Nanobody replacements against a bacterial CPCC domain protein

The target was a bacterial cysteine-rich CPCC domain-containing protein.

Target sequence: MTTPADCPDYPCRVCGYDLEEPPWGPDDASPSYLICDCCGAEAGLDDLDRAAATHYRDKWLADGASWFDPRARPPDWDVQAQLACVPPGFRAL

Starting nanobody (both chains numbered sequentially): QVQLVESGGGLVQAGGSLRLSCAASGFTSEIKGMYWYRQAPGKEREWVAAIYIPIGLIEYADSVKGRFTISRDNAKNTVYLQMNSLKPEDTAVYYCYVISDDEYWGQGTQVTVSA

Predicted structure:
């Protein structure tokens, strides 16, 4: 799989969706409690570490990759391309 | 009762191949995801490969891409892991993991790859 050239600056740790603001603050240590419009994961609860993010992602994908806010879903959404933007430290090894 | 029965582990020389199987039985809800994890001594359990059934997606950990292939037999609710070009670093207990109405783990099967 090739990594997309234009991953967002503030990807969701679970699904790679552009959160438009840092989910763990500028120091990546201060959870914002932002809820991802795509996967529904809450920064500071569901994405504490690689294991937690992987567990949430597995369930979300197994449930059909449903959008938390369907109005945010792009018309040509490509879940595999978005997953390539998950930060490397939060991808399953 | 839900049961996950793993088989196919063993001792193999580096460069060799093994095929793991996990037969899932007793499920009353539809299986949504089928997975392999592994755990080497002294390390955290690591995700290896997944089938996400509703979206038709198959994913692999970077460390196994091109060497391992996950597949399933739809008729038998069985998931397989074909492991080729095995390395000593692949030595671990391999766990079957299934998501349906709940999460289920197998007991694990040992894979040992000798130099």
């Amino acid at each position: 799989m090739t990594t997309p050239a234009d991953c967002p600056d503030y990807p969701c740790r679970v699904c790679g969706y552009d959160l438009e603001e840092p989910p763990w603050g500028p120091d990546d240590a201060s959870p914002s409690y932002l809820i991802c419009d795509c996967c529904g994961a809450e920064a500071g609860l569901d994405d504490l570490d690689r294991a937690a993010a992987t567990h949430y992602r597995d369930k979300w994908l197994a449930d059909g990759a449903s959008w938390f806010d369907p109005r945010a879903r792009p018309p040509d959404w490509d879940v595999q391309a978005q997953l390539a933007c998950v930060p490397p430290g939060f991808r399953a090894l | 009762q839900v049961q996950l029965v793993e088989s196919g582990g063993g001792l193999v020389q580096a460069g060799g191949s093994l095929r793991l199987s996990c037969a899932a039985s007793g499920f009353t809800s539809e299986i949504k995801g089928m997975y392999w994890y592994r755990q080497a001594p002294g390390k955290e359990r690591e995700w290896v490969a997944a089938i996400y059934i509703p979206i038709g997606l198959i994913e692999y950990a970077d460390s196994v891409k091109g060497r391992f292939t996950i597949s399933r037999d739809n008729a038998k609710n069985t998931v397989y892991l074909q492991m080729n070009s095995l390395k000593p670093e692949d030595t671990a207990v391999y766990y079957c993991y299934v998501i349906s109405d709940d999460e289920y783990w197998g007991q694990g099967t040992q894979v040992t790859v000798s130099a």

All structures and binding effects described here were computed, and none was measured.

1. The first variant was p.Tyr52Leu/p.Tyr97Val. The binder's Tyr52, in CDR2, hydrogen-bonded to target Asp58 and packed against Asp58 and Leu61, while its CDR3 Tyr97 only grazed target His55. The variant was predicted to bind far worse than the starting design, which remained the current lead. No reliable binding pose emerged. Losing the well-connected Tyr52 seemed the likelier cause.

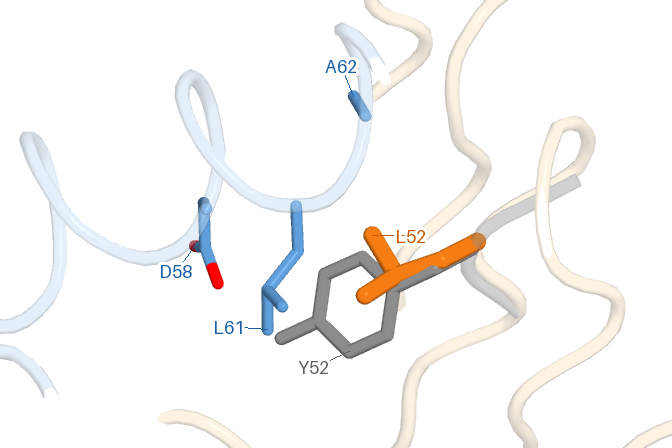
Replacement p.Tyr52Leu overlaid on the earlier pose near target Asp58, Leu61 and Ala62, with the old side chain gray, the new one orange and target residues blue. Dashes in these pictures mark polar contacts in a single prediction; the text goes by what most predictions agree on, which may be fewer bonds.

2. In p.Tyr52Phe/p.Leu57Lys, the binder lost the hydroxyl that bonded to target Asp58 and a CDR2 leucine that lay against target Gln80. Predicted affinity decreased sharply, and the complex could not be modelled with confidence. Phenylalanine keeps the ring but cannot make that hydrogen bond, and lysine puts a charge at a packing site. Either could have been responsible.

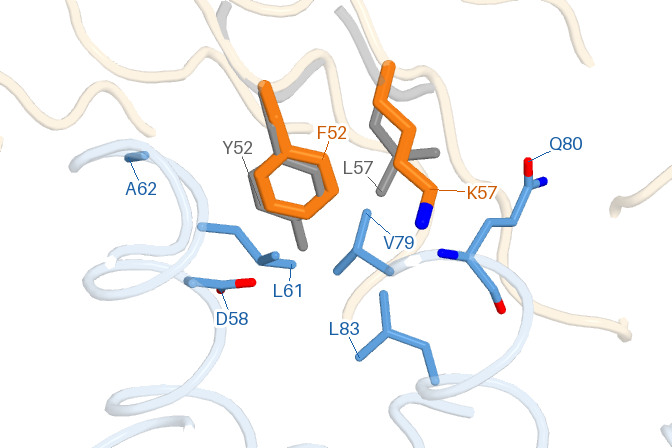
Replacements p.Tyr52Phe/p.Leu57Lys overlaid on the earlier pose, with target Asp58, Leu61, Gln80 and Leu83.

3. The pair p.Tyr52Leu/p.Ile55Met changed Tyr52 along with CDR2 Ile55, which rested on target Leu61, Gly64 and Ala65. It came out far behind in the prediction, with an uncertain pose. Methionine preserved hydrophobic character, so the tyrosine replacement shared with variant 1 was the stronger suspect.

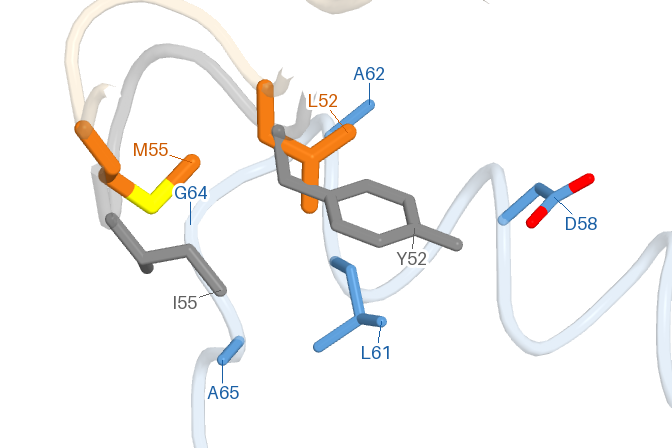
Replacements p.Tyr52Leu/p.Ile55Met overlaid on the earlier pose, with target Asp58, Leu61, Gly64 and Ala65.

4. On its own, p.Tyr52Gln exchanged the ring contacting target Asp58 and Leu61 for an amide. This variant was far inferior by the score and had no dependable pose. Glutamine can donate hydrogen bonds, so that ability alone was apparently insufficient without tyrosine's reach and flat packing surface.

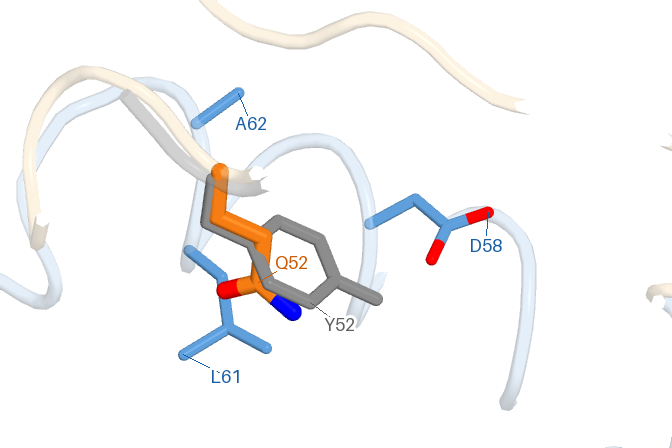
Replacement p.Tyr52Gln overlaid on the earlier pose, with target Asp58, Leu61 and Ala62.

5. Next came p.Tyr35Arg/p.Ile99Met. The binder's CDR1 Tyr35 packed against target Asp58 and hydrogen-bonded to its backbone, and CDR3 Ile99 touched target Asp58, Lys59 and Ala62. The variant was predicted to bind better and became the current lead. Arg35 lay against Asp58 in a salt bridge, Met99 kept only the Ala62 contact, and binder Leu57 gained target Leu61. The binder lost its Tyr37 hydrogen bond to Asp58 and its Glu103 contacts with target His55. With two replacements and such mixed changes, the gain could not be assigned to any one interaction.

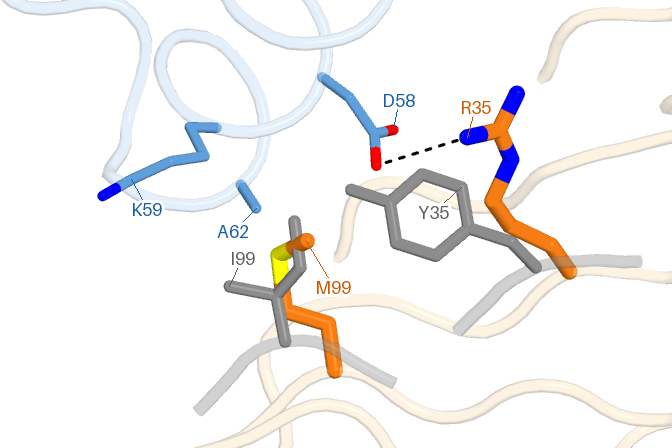
Replacements p.Tyr35Arg/p.Ile99Met with target Asp58, Lys59 and Ala62.

6. Variant p.Lys32Val/p.Pro54Ala altered two binder residues that touched target Ala62, one in CDR1 and one in CDR2. Lys32 also formed a salt bridge with target Asp63. The pair came out behind the current lead in the prediction. Val32 still met Ala62 but could not pair with Asp63, and Ala54 only brushed target Ala62 and Gly64. The missing charge pair, the thinner packing or both probably accounted for the decline.

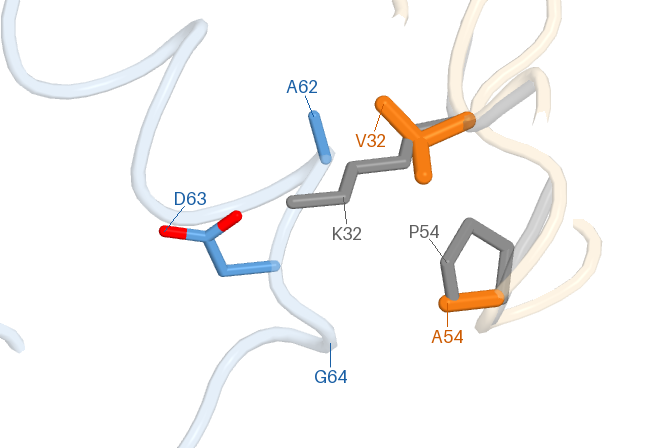
Replacements p.Lys32Val/p.Pro54Ala with target Ala62, Asp63 and Gly64.

7. With p.Tyr52Glu, an acid replaced the binder tyrosine that bonded to target Asp58 and now covered Asp58, Leu61 and Ala62. Predicted affinity decreased steeply, and no trustworthy pose was found. Besides lacking the ring, glutamate would normally be unable to donate a hydrogen bond to the aspartate.

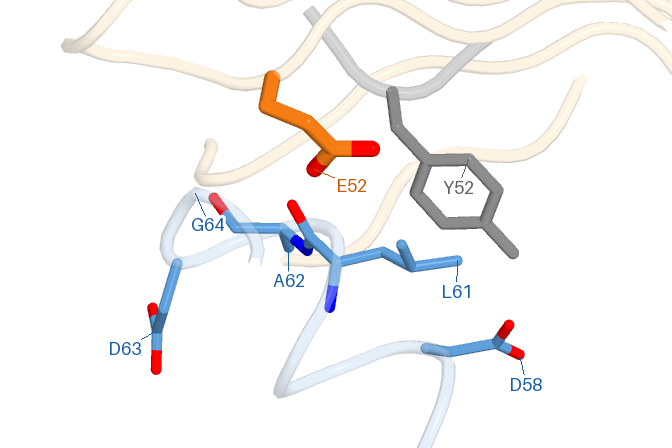
Replacement p.Tyr52Glu with target Asp58, Leu61, Ala62, Asp63 and Gly64.

8. In p.Leu57Pro/p.Tyr97Met, the outgoing leucine contacted target Leu61 and Gln80, whereas the tyrosine had no stable partner on the target. The variant was predicted to bind much worse, and its placement was unresolved. Proline was the more plausible cause, since it shortens the side chain, removes a backbone NH and could distort CDR2, but it was not tested alone.

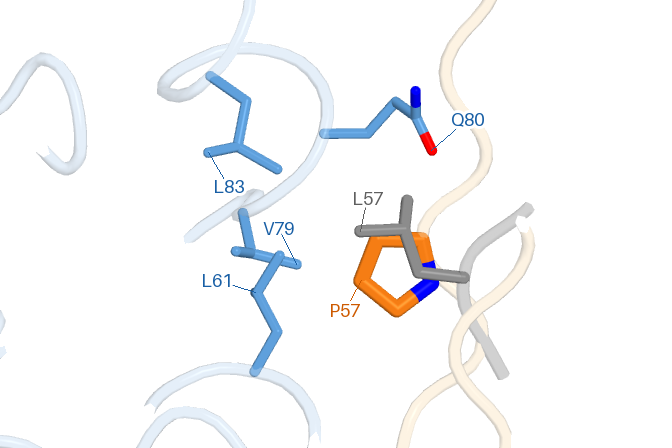
Replacement p.Leu57Pro with target Leu61, Val79, Gln80 and Leu83.

9. The single replacement p.Pro54Ile changed a CDR2 proline that sat against target Ala62. It was superior by the score and took over as the current lead. Ile54 packed against target Asp63 and Gly64 instead. The larger branched side chain probably covered more of this helix end, where glycine leaves the backbone accessible.

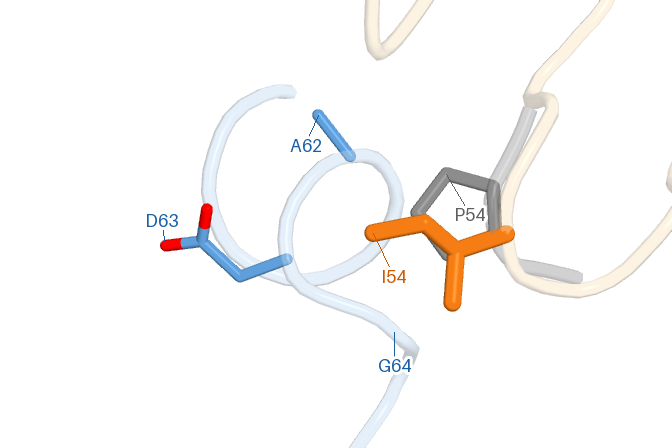
Replacement p.Pro54Ile with target Ala62, Asp63 and Gly64.

10. Variant p.Ile55Glu/p.Glu59His replaced the isoleucine covering target Leu61, Gly64 and Ala65, together with a CDR2 glutamate that lightly touched target Gln80 and Leu83. It came out far behind in the prediction and yielded no credible pose. Burying a carboxylate against the nonpolar patch under binder position 55 was likely costly, although His59 may have contributed.

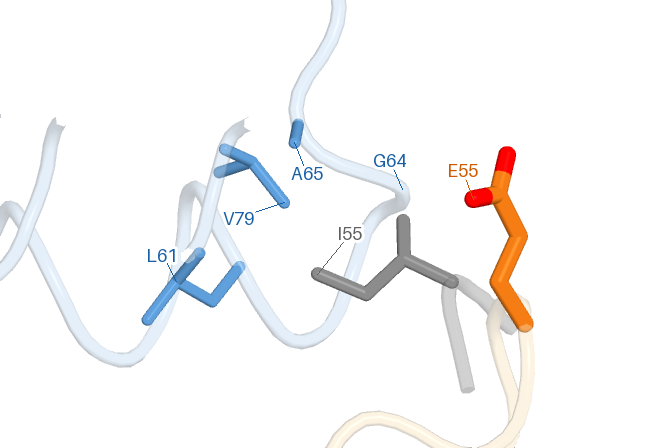
Replacement p.Ile55Glu overlaid on the earlier pose, with target Leu61, Gly64, Ala65 and Val79.

11. Here p.Tyr52Leu was tested alone, at a point when the tyrosine bonded to target Asp58 and packed against Leu61 and Ala62. Predicted affinity decreased greatly, leaving the pose in doubt. Hydrophobic bulk evidently could not substitute for the ring and hydroxyl, and this replacement could by itself have explained variants 1 and 3.

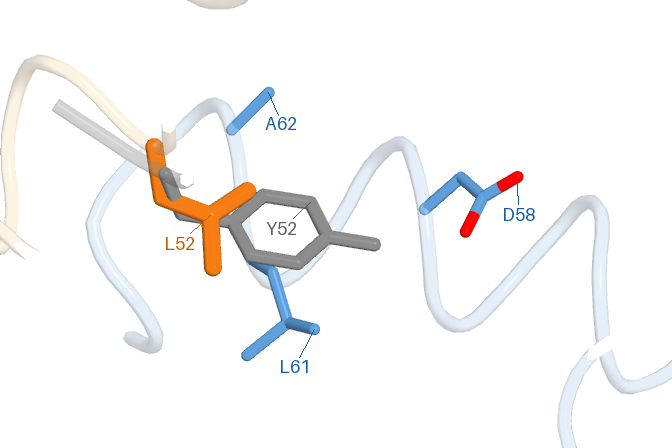
Replacement p.Tyr52Leu with target Asp58, Leu61 and Ala62.

12. The combination p.Tyr52Arg/p.Ile54Thr changed the same tyrosine and the isoleucine lying on target Asp63 and Gly64. It was far inferior by the score, with no well-defined complex. Arginine could in principle pair with target Asp58, but probably fitted the space poorly. Threonine also offered less nonpolar surface than isoleucine.

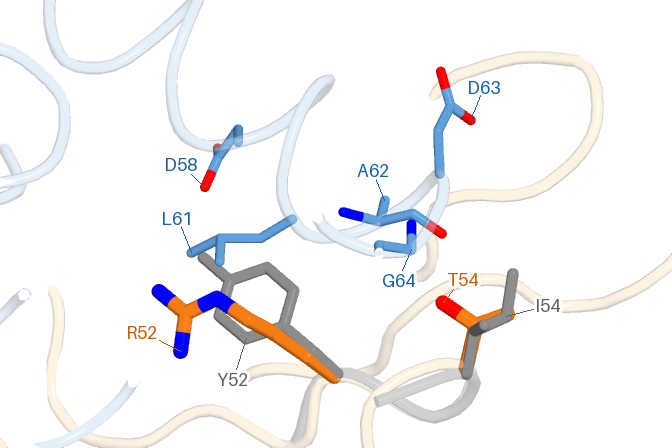
Replacements p.Tyr52Arg/p.Ile54Thr overlaid on the earlier pose, with target Asp58, Leu61, Asp63 and Gly64.

13. In p.Lys32Ile/p.Tyr52Ile, isoleucines replaced the binder's partners for target Asp63 and Asp58, both of which also touched target Ala62. The variant was predicted to bind far worse and could not be placed reliably. Neither new side chain could engage a carboxylate, though earlier results suggested that losing Tyr52 was enough.

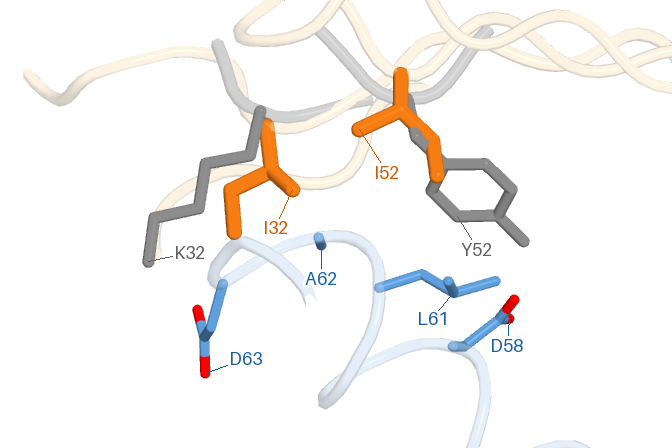
Replacements p.Lys32Ile/p.Tyr52Ile overlaid on the earlier pose, with target Asp58, Leu61, Ala62 and Asp63.

14. Variant p.Gly33Ala/p.Tyr97Val involved a CDR1 glycine with no persistent target contact and a tyrosine that just reached target Asp58. It came out ahead in the prediction and became the current lead. Ala33 lightly touched target Ala62, Val97 made no lasting contact, and binder Glu103 moved close to the like-charged Asp58. These contacts did little to explain the gain, though alanine may have steadied the loop. Val97 was at least tolerable here, which again pointed to Leu52 in variant 1.

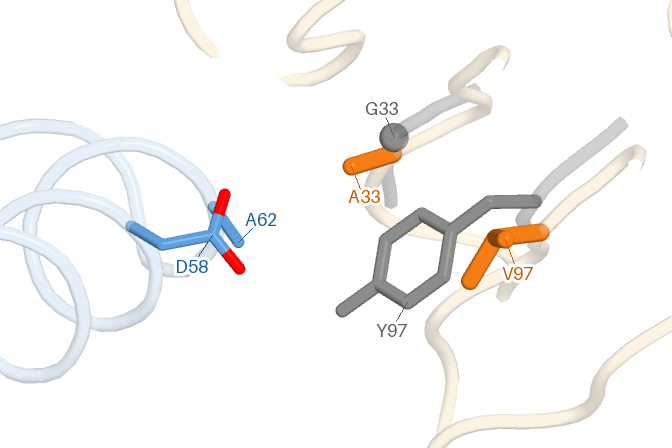
Replacements p.Gly33Ala/p.Tyr97Val with target Asp58 and Ala62.

15. The pair p.Ile54Pro/p.Leu57Phe restored proline where isoleucine met target Asp63 and Gly64, and enlarged the residue contacting target Leu61 and Gln80. Predicted affinity decreased markedly. Pro54 touched only Gly64, while Phe57 kept both leucine contacts and added target Leu83. Hydrogen bonds from the binder's Trp47 backbone to target Leu93 and from its Glu59 to target Gln80 disappeared. Undoing the gain of variant 9 probably contributed, and the bulkier ring may have shifted the fit.

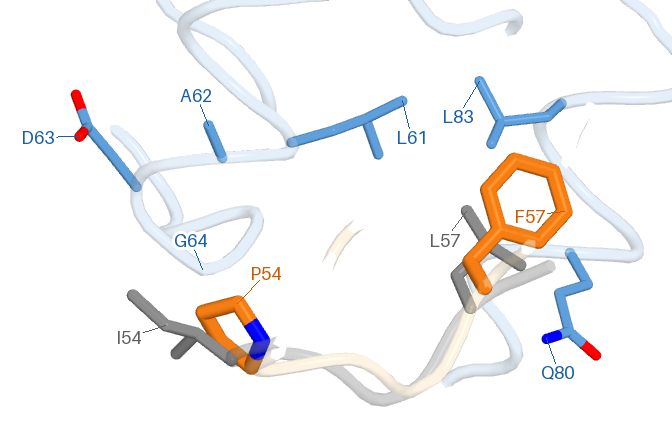
Replacements p.Ile54Pro/p.Leu57Phe with target Leu61, Asp63, Gly64, Gln80 and Leu83.

16. With p.Ile55Ser, a small polar residue replaced the isoleucine resting on target Gly64 and Ala65. The variant was much inferior by the score and lacked a convincing pose. Because this replacement stood alone, it supported the inference that the patch needed a sizeable nonpolar side chain.

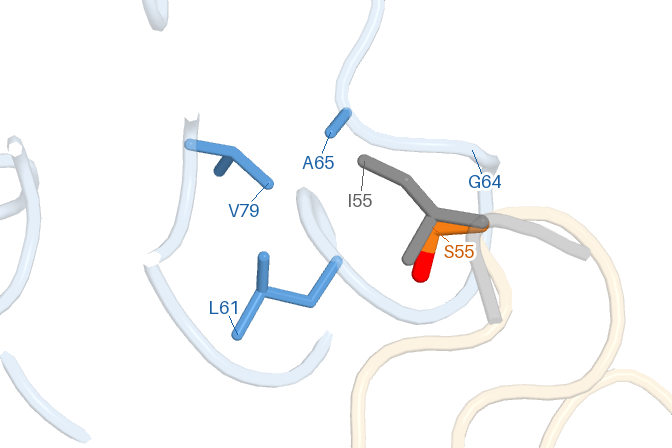
Replacement p.Ile55Ser with target Leu61, Gly64, Ala65 and Val79.

17. The replacement p.Arg35Glu reversed the charge of the binder residue that lay against target Asp58 and formed a salt bridge with it. Predicted affinity increased, making this the current lead. Glu35 sat near Asp58 despite their like charges. Elsewhere, binder Ala33 packed against target Ala62, binder Ala61 met target Ala92, and binder Asp62 formed a salt bridge with target Arg91. Binder Lys32 lost its contact with target Ala62, and the Trp47 and Glu59 hydrogen bonds noted in variant 15 were lost here too. The local chemistry did not explain the gain. Removing the long arginine may have let the nanobody settle differently, and its salt bridge was evidently dispensable.

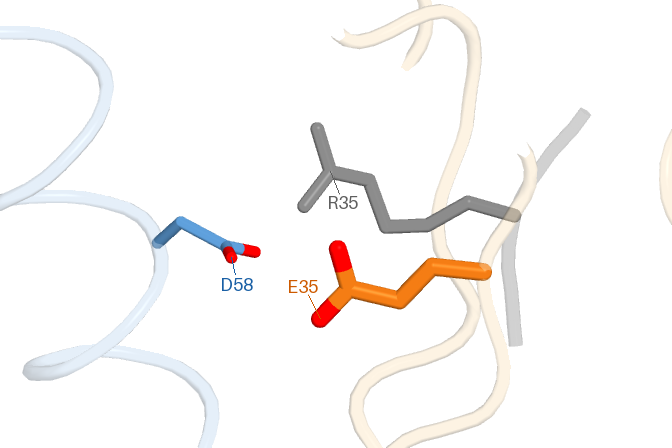
Replacement p.Arg35Glu with target Asp58.

18. Variant p.Glu35Arg/p.Tyr52Arg put arginines in place of the glutamate near target Asp58 and the tyrosine that bonded to Asp58 and covered Asp58, Leu61 and Ala62. It was predicted to bind far worse, and no pose was secure. Arg35 had been compatible with a defined pose before, so the loss of Tyr52 was probably the main cause.

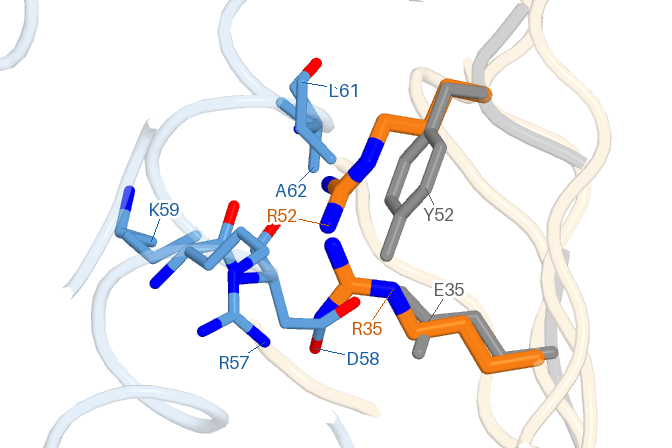
Replacements p.Glu35Arg/p.Tyr52Arg overlaid on the earlier pose, with target Arg57, Asp58, Lys59, Leu61 and Ala62.

19. In p.Ala33Tyr, a large ring replaced the methyl group packed against target Ala62. The variant came out far behind in the prediction. Tyr33 still touched Ala62, but binder Tyr52 lost its packing against target Asp58 and Ala62, and binder Ile55 traded target Leu61 for Val79. Regaining the Lys32 contact with Ala62 and the Trp47 backbone bond to target Leu93 did not compensate. The ring probably crowded CDR2 out of position.

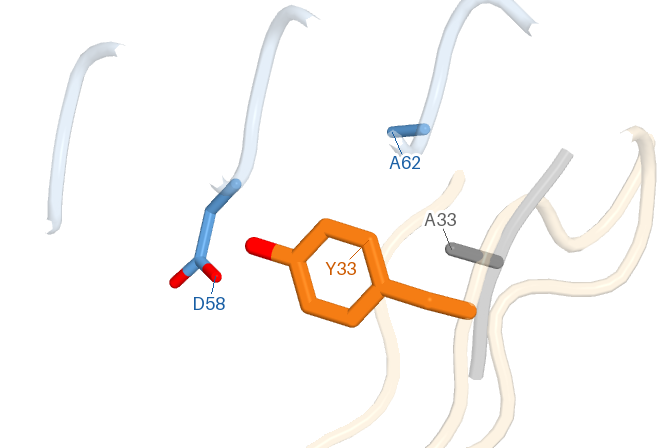
Replacement p.Ala33Tyr with target Asp58 and Ala62.

Variant 17 was the best design overall, carrying p.Gly33Ala/p.Tyr35Glu/p.Pro54Ile/p.Tyr97Val/p.Ile99Met relative to the start. It was predicted to bind far better than the starting nanobody, and its interface was modelled with confidence.

Final sequence: QVQLVESGGGLVQAGGSLRLSCAASGFTSEIKAMEWYRQAPGKEREWVAAIYIIIGLIEYADSVKGRFTISRDNAKNTVYLQMNSLKPEDTAVYYCVVMSDDEYWGQGTQVTVSA

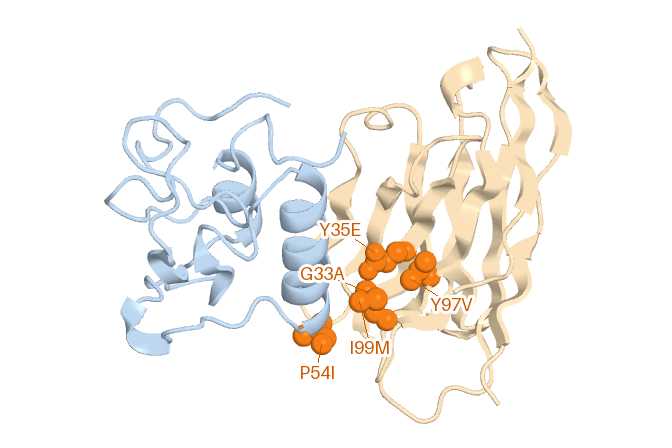
The whole final complex, with the target pale blue, the binder pale orange and side chains that differ from the start as orange spheres.

The predictions favored a binder that covered the target from Asp58 to Ala65, anchored by CDR2. Binder position 52 needed tyrosine, which combined a hydrogen bond to Asp58 with packing on Leu61 and Ala62. Every variant lacking it fared far worse in the prediction. Isoleucine suited binder positions 54 and 55, over target Asp63 to Ala65, and leucine was retained at 57, against target Leu61 and Gln80. Around target Ala62, the favored arrangement was a small binder Ala33 with Met99 nearby, while binder Lys32 paired with target Asp63.

The binder framework supplied the rest. Its Tyr37 bonded to target Asp58, and its Trp47 and residues 61 to 63 held the target's Arg91 to Leu93 tail, although none of these was varied. The predictions argued against replacing Tyr52, placing a small polar or charged residue at binder position 55, or adding bulk at 33. With less certainty, because they came from paired replacements, they also disfavored removing Lys32 and changing Leu57. At binder position 35 they preferred glutamate to arginine, so a charge complementary to target Asp58 was no guarantee of better predicted binding.